# Nanobody mutations against an Acinetobacter bacteriophage protein

The site on this Acinetobacter bacteriophage protein mixes nonpolar side chains with acidic and basic ones, spread over strands and helices. A nanobody has to cover the greasy surface while leaving the charged groups either a partner or access to water.

Target sequence: MMTLEIGGQMYAIQKLNAFDQLHVSRKISPMTPHIIPVISEIMHGGLVKTLKKIDEELDIEKLDINNIDDLLNKVDLKSLNGLSGALSPLTKSFAELPQEDVDYVIHKCLSVCTRNGAKVCQNNTIMFDDLELGQMLALVVAVIRDSMGNFIQGLFTKARALQEQST

Starting nanobody (VHH): QVKLEESGGGLVQAGGSLRLSCAASGRNFRLYSVGWFRQTPGKERELVAAIASSGRSTHYADSVKGRFTISRDNAKSTVYLQMNSLKPEDTAVYYCAARLGIFDENYWGPGTQVTVSS

This is the structural model for those sequences.
Amino acid sequence: MMTLEIGGQMYAIQKLNAFDQLHVSRKISPMTPHIIPVISEIMHGGLVKTLKKIDEELDIEKLDINNIDDLLNKVDLKSLNGLSGALSPLTKSFAELPQEDVDYVIHKCLSVCTRNGAKVCQNNTIMFDDLELGQMLALVVAVIRDSMGNFIQGLFTKARALQEQST
Amino acid sequence: QVKLEESGGGLVQAGGSLRLSCAASGRNFRLYSVGWFRQTPGKERELVAAIASSGRSTHYADSVKGRFTISRDNAKSTVYLQMNSLKPEDTAVYYCAARLGIFDENYWGPGTQVTVSS
Repeated sequence: MMTLEIGGQMYAIQKLNAFDQLHVSRKISPMTPHIIPVISEIMHGGLVKTLKKIDEELDIEKLDINNIDDLLNKVDLKSLNGLSGALSPLTKSFAELPQEDVDYVIHKCLSVCTRNGAKVCQNNTIMFDDLELGQMLALVVAVIRDSMGNFIQGLFTKARALQEQST
Repeated sequence: QVKLEESGGGLVQAGGSLRLSCAASGRNFRLYSVGWFRQTPGKERELVAAIASSGRSTHYADSVKGRFTISRDNAKSTVYLQMNSLKPEDTAVYYCAARLGIFDENYWGPGTQVTVSS
């Protein structure tokens, strides 16, 4: 069991059982070829380097709003363009998934999440009305990563290999 | 990055209390959520309690709910676990872990032993 803070709330997540892992992986499989280039651009790009610099070089507790121009100058626009190009096939693949498959994946992944002693999803009903779409997707991604860690690690390995081939 | 060190473990009789501290060094500790985990020999680490970066949201394992309280003081870069009404079953090595986001791994402390005698 792991914990995540999303939207200021603490969630505890458990692994999907083997049967649910099978069906979740089958239903997201059409997206898998398009995830690898996105990971490669994230690992290669300046966005990760910029965020690490912000975490290591800036004391956010002492941040002055008058210094926001320095933060903006650290964003690598070429890396953002590369990421946008990689995201387009992924978002198209997601949009082409059958609605029932999307609903299944979301409901199963959220059914192993708890907040404040209550399940996030019970009987295909989302139990909290303050969840935004981005937060729901973040929870879904976290459950998939935790339940199928070898699959996720394999995607990072393939993304690194693609990076090395392009140099 | 953050380094963690636990303190406050020891031997206590059943029904007693202990307060564990997790002291952090490094920048931006206030952005990390923190969890307390425990491990007995031959078993996997289990979650005990967790606290959001702001301190406003907490989570407790059912086995400790109502007995343990997690809190944090971001000015001191420290997270606490107040353990009341201790039972022999609470005997374990207790670890704190800090996590920044979904794709990050936990930073772990070395752990502190808690032993509850009957």

All structures and binding outcomes here are predictions from modeled complexes, not measurements. Residues are numbered sequentially along each chain, with no antibody numbering scheme.

At the start, the binder's CDR2 lies against target strand residues T3, E5, Q9, M10 and A12, while CDR3 reaches target M2, L4 and the helix bearing V141, A142 and R145. Each trial mutates the incumbent, the best design so far, and is compared with it.

1. The predicted effect of R27K+R30N on binding is neutral. In CDR1, binder R27 only grazes target E56 and R30 has no lasting partner, and neither K27 nor N30 settles against the target. There appears to be little to lose at these positions in this pose. The starting design remains the incumbent.

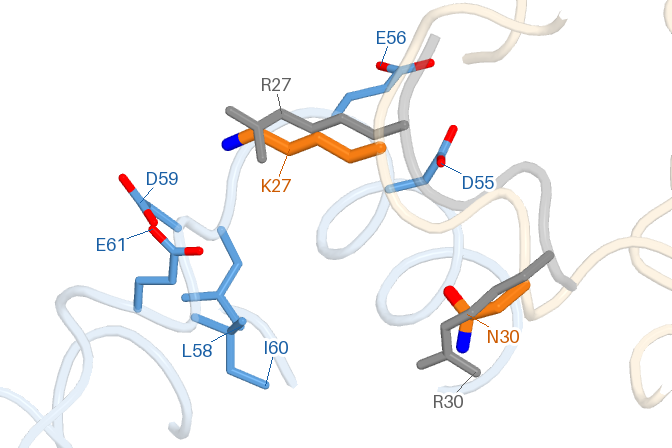
R27K+R30N near target D55, E56, D59 and I60, with old side chains in gray, new ones in orange and target residues in blue. The close-ups each come from a single predicted structure, whose polar contacts are dashed; some don't hold up in repeat predictions, and the text doesn't count them.

2. Here S53Y is examined, and predicted binding is greatly diminished. Binder S53 in CDR2 hydrogen-bonds to target E5 through both its backbone and its hydroxyl. The tyrosine variant cannot be placed reliably. Tyrosine also has a hydroxyl, but carries it on a long ring that probably cannot reproduce this close pairing.

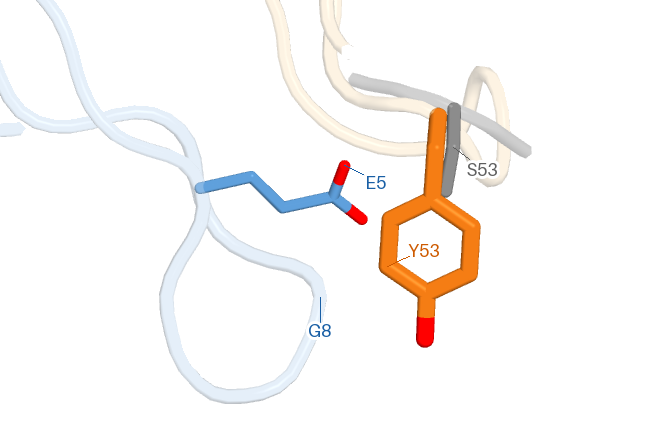
S53Y laid onto the incumbent's pose, beside target E5 and G8.

3. The call for A52F is that predicted binding is sharply down. Binder A52 in CDR2 rests its methyl group against target E5 and M10. With phenylalanine there is no dependable pose, which suggests that the space against the strands is too shallow for a ring.

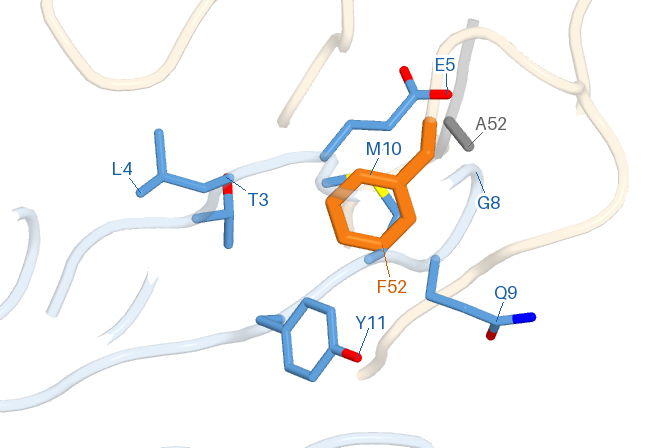
A52F superimposed on the incumbent's pose, with target strand residues including E5, Q9 and M10.

4. The N28R+A52I variant is expected to bind far less tightly than the incumbent. In CDR1, R28 turns a glancing contact with target D55 into a salt bridge. Binder I52 keeps target E5 and M10 and adds G8 and Q9, but its neighbors rearrange: binder A50 and H59 meet target M10, S33 leaves it, and S57 loses its hydrogen bond and packing with target Q9. Crowding at position 52 is a plausible cause, although the mutations are not separated.

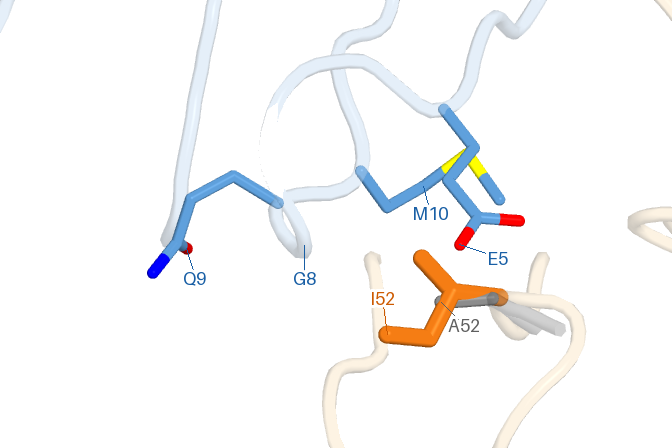
A52I among target E5, G8, Q9 and M10.

5. The computed effect of Y32N on binding is detrimental. Neither tyrosine nor asparagine at this CDR1 position holds a steady contact with the target, so the contacts do not explain the loss. The ring may help support the loop.

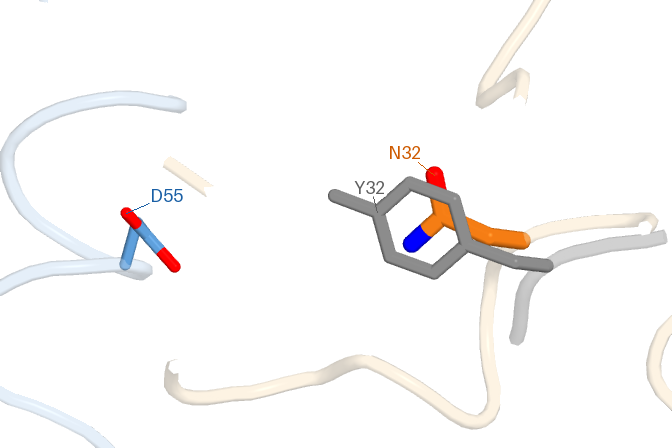
Y32N and target D55.

6. With I102L, modeled binding is essentially unaffected. Binder I102 in CDR3 lies against target L4 and A142, and its backbone hydrogen-bonds to R145. Leucine keeps that packing and extends it to target A138 and V141, but lacks the hydrogen bond. The exchange appears to be even, and the mutation is not carried forward.

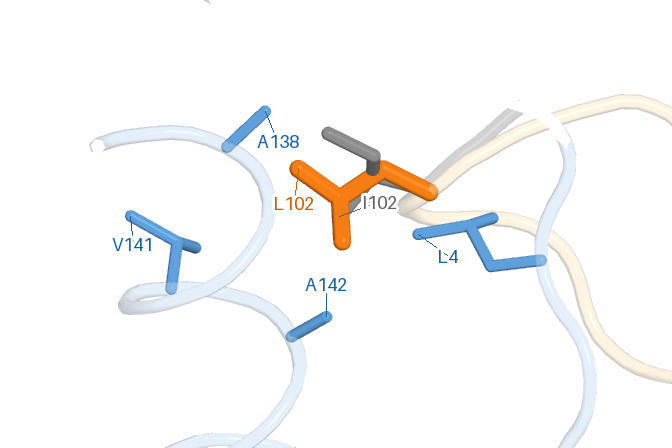
I102L with target L4, A138, V141 and A142.

7. For S53K, the prediction is that binding is down. The binder's backbone still hydrogen-bonds to target E5, but the side-chain hydrogen bond gives way to simple packing. Lysine forms no salt bridge despite the opposite charge, perhaps because it is too long to bring its amine onto so close a carboxylate.

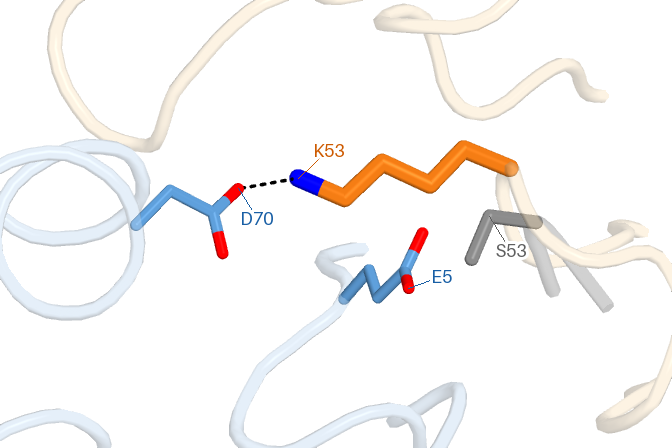
S53K with target E5 and D70.

8. The R99V+F103E variant is predicted to bind much more weakly than the incumbent. In CDR3, R99 leans on target M2 and L4, though close to the like charge of target R145, and F103 touches target V141. Valine finds no steady partner, glutamate only brushes R145, and the salt bridge from binder E105 to R145 disappears. Lost contacts probably outweigh any relief of repulsion, but neither mutation can be blamed alone.

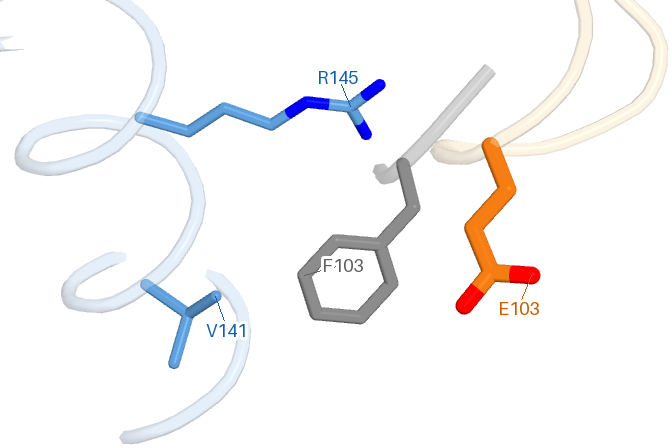
F103E beside target V141 and R145.

9. The modeled effect of A52W on binding is strongly detrimental. Where the binder's alanine fits against target E5 and M10, tryptophan leaves the complex with no well-defined arrangement. This agrees with A52F and strengthens the inference that position 52 has little spare room.

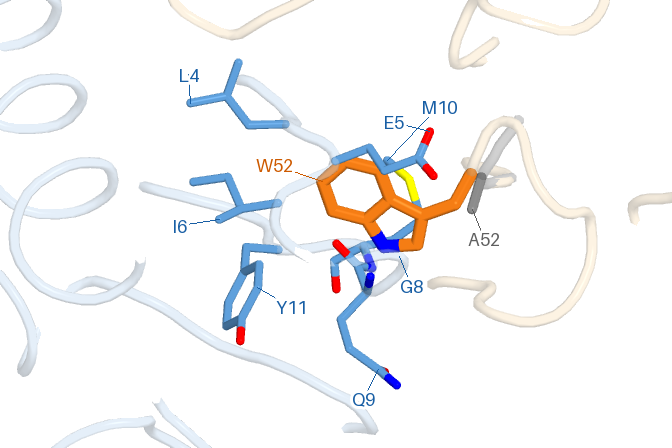
A52W laid onto the incumbent's pose, with target residues including E5, G8, Q9 and M10.

10. Here A52R+R99K is examined, and computed binding is greatly diminished. Binder A52 sits against target E5 and M10, and R99 against target M2 and L4, but the variant's placement is too uncertain to assign new contacts. Lysine preserves the charge at 99, whereas arginine adds both bulk and charge at 52. Earlier trials make position 52 the likelier culprit without clearing R99K.

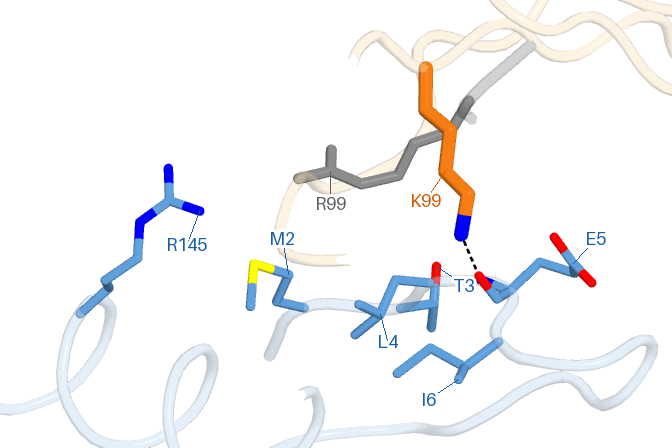
R99K near target M2, T3, L4 and R145.

11. The call for N28F+A52M is a steep fall in predicted binding. Binder N28 only skims target D55, while A52 fits against target E5 and M10, and no trustworthy pose emerges once both are replaced. Even flexible methionine may be too large at 52, although the ring at 28 could also contribute.

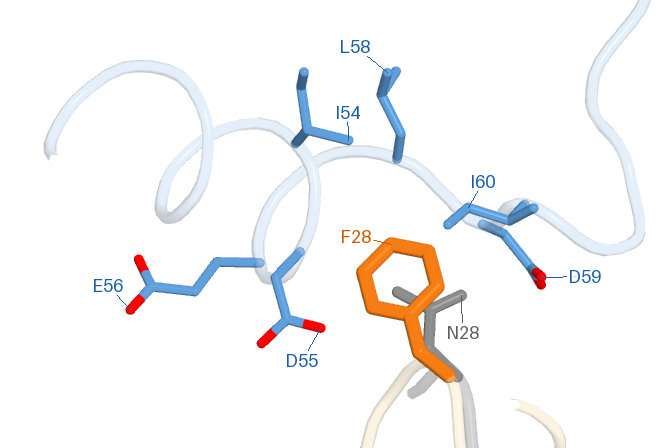
N28F superimposed on the incumbent's pose, near target D55, E56, L58 and I60.

12. The R99Q+I102A variant is expected to bind more tightly than the incumbent. Both CDR3 positions end up with less contact. Q99 gives up the packing on target M2 and L4 and only grazes T3 and L4, while A102 keeps target L4 but loses A142 and the backbone bond to R145. The pose shifts, breaking binder E105's salt bridge to target R145 and bringing in CDR1: R27 meets target D59, N28 meets target D55, and R30 forms a salt bridge with target D69. Removing a positive charge near R145 and trimming CDR3 may together let the binder settle differently. The pair is carried forward as the new incumbent.

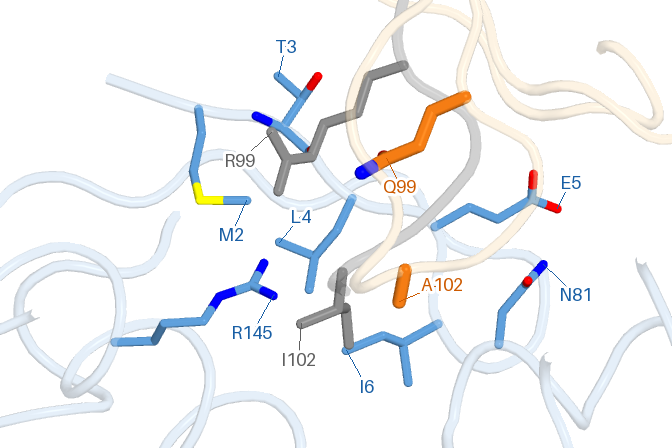
R99Q+I102A with target residues including M2, T3, L4 and R145.

13. The predicted effect of S57E+A102K on binding is severely detrimental. Binder S57 in CDR2 lies against target Q9 and hydrogen-bonds to it and to the M10 backbone, while binder A102 touches target L4. The variant has no reliable pose. Long, charged side chains could disrupt either the close polar pairing or the nonpolar contact, and this trial cannot say which.

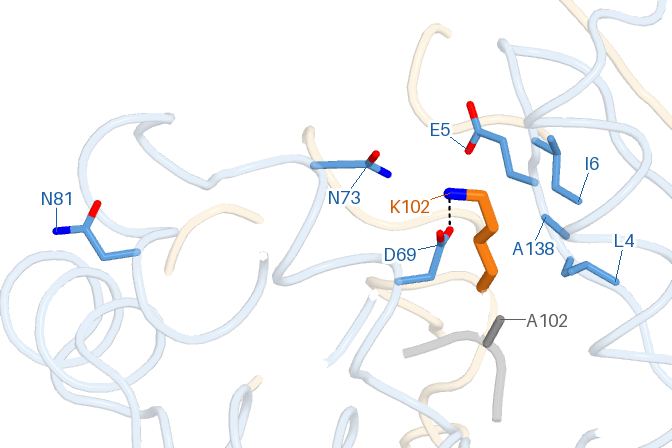
A102K with target residues including L4, E5, I6 and A138.

14. Here S53T is examined, and predicted binding is enhanced. Threonine preserves the backbone and side-chain hydrogen bonds to target E5 and adds packing against target E5 and K78. Elsewhere, binder F103 gains target M43, and binder R30 loses its salt bridge to target D69. Unlike tyrosine or lysine, threonine keeps a hydroxyl close to the backbone, and its extra methyl probably fills a small gap. S53T joins the incumbent.

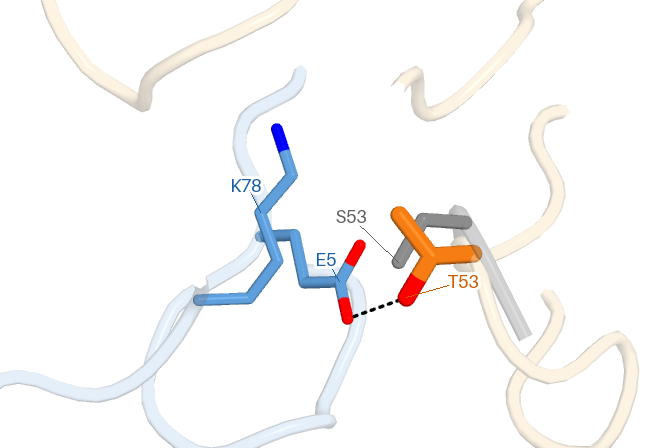
S53T with target E5 and K78.

15. For R30H, the call is that computed binding is down. In the incumbent, binder R30 lies along target I60 and I68, whereas histidine makes no lasting contact. The pose shifts, and CDR1 loses the hydrogen bonds from R27 to the target E56 backbone and from N28 to target D55. Arginine's long chain may now brace the loop. Its replacement is tolerated in trial 1, but that is before CDR1 moves in against the target.

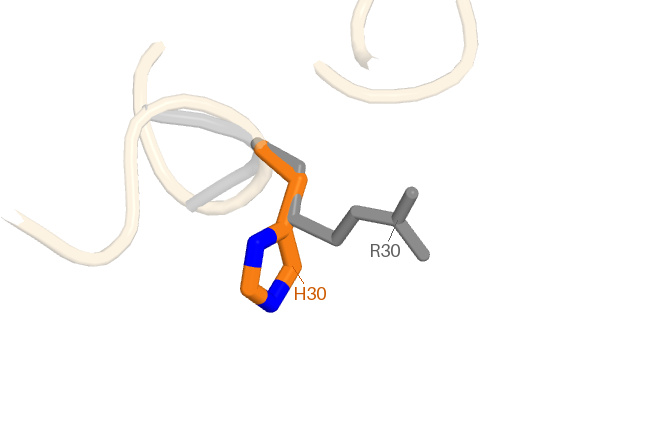
R30H, with the old binder laid onto the new pose and no target residue near enough to draw.

16. The F103Y variant is predicted to bind far less tightly than the incumbent. Binder F103 now nestles among target I42, M43, A138, V141, A142 and R145. Tyrosine keeps the backbone bond to R145 and adds a hydrogen bond to the A138 backbone, but loses packing with I42, M43 and A138. In CDR1, R27, N28 and R30 also lose their packing on target D59, I60 and I68, respectively. The hydroxyl probably unseats the ring from a largely nonpolar pocket, at a cost the new bond cannot repay.

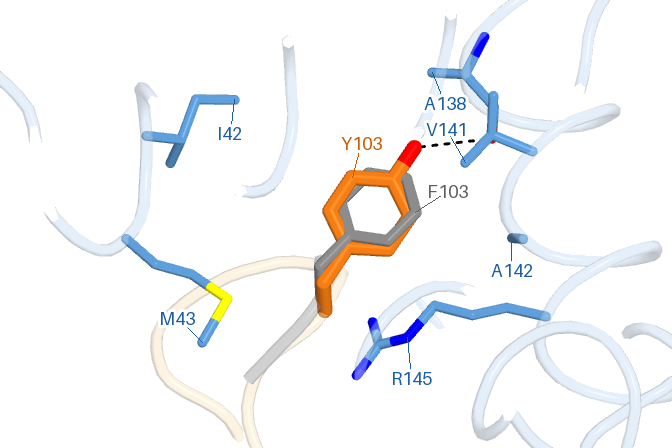
F103Y among target I42, M43, A138, V141, A142 and R145.

The best design overall carries S53T+R99Q+I102A and is predicted to bind far better than the start, with a confidently modeled interface.

Final sequence: QVKLEESGGGLVQAGGSLRLSCAASGRNFRLYSVGWFRQTPGKERELVAAIATSGRSTHYADSVKGRFTISRDNAKSTVYLQMNSLKPEDTAVYYCAAQLGAFDENYWGPGTQVTVSS

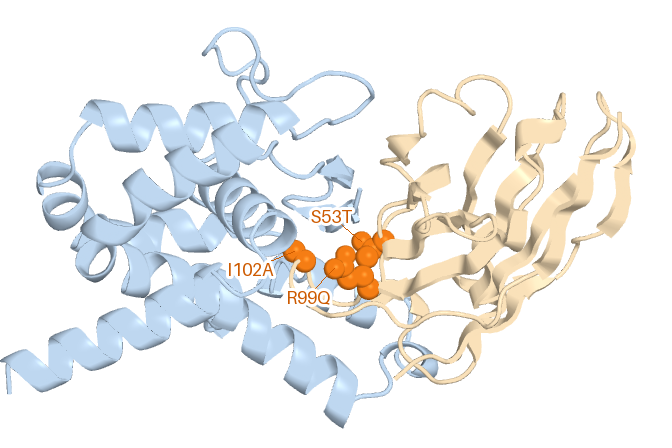
The final complex, with the target in pale blue, the binder in pale orange and the side chains of S53T+R99Q+I102A as orange spheres.

Against the target's strands, the predictions favor small CDR2 side chains. Binder position 52 does best as alanine, since every variant with something larger there fares far worse. Position 53 suits a short hydroxyl-bearing residue paired with target E5, with threonine ahead of serine. Binder S57 supplies hydrogen bonds to target Q9 and M10, although it is never tested alone.

In CDR3, the predictions favor phenylalanine at 103, seated in the nonpolar pocket between the target's helices, together with neutral glutamine at 99 and small alanine at 102. The evidence for those last two applies only to the pair. In the resulting pose, CDR1 shares the load: binder N28 and Y32 hydrogen-bond to target D55, L31 covers target L51 and I60, and arginine at 30 reaches target I60 and I68. From CDR3, L100 also rests on target L51, and D104 forms a salt bridge with target K52.

The models argue against bulk at binder position 52, long side chains at 53, a polar group on the ring at 103, histidine at 30 and asparagine at 32. They also caution against valuing a new salt bridge or hydrogen bond on its own, because on this target predicted binding can fall sharply when one arrives at the expense of the surrounding fit.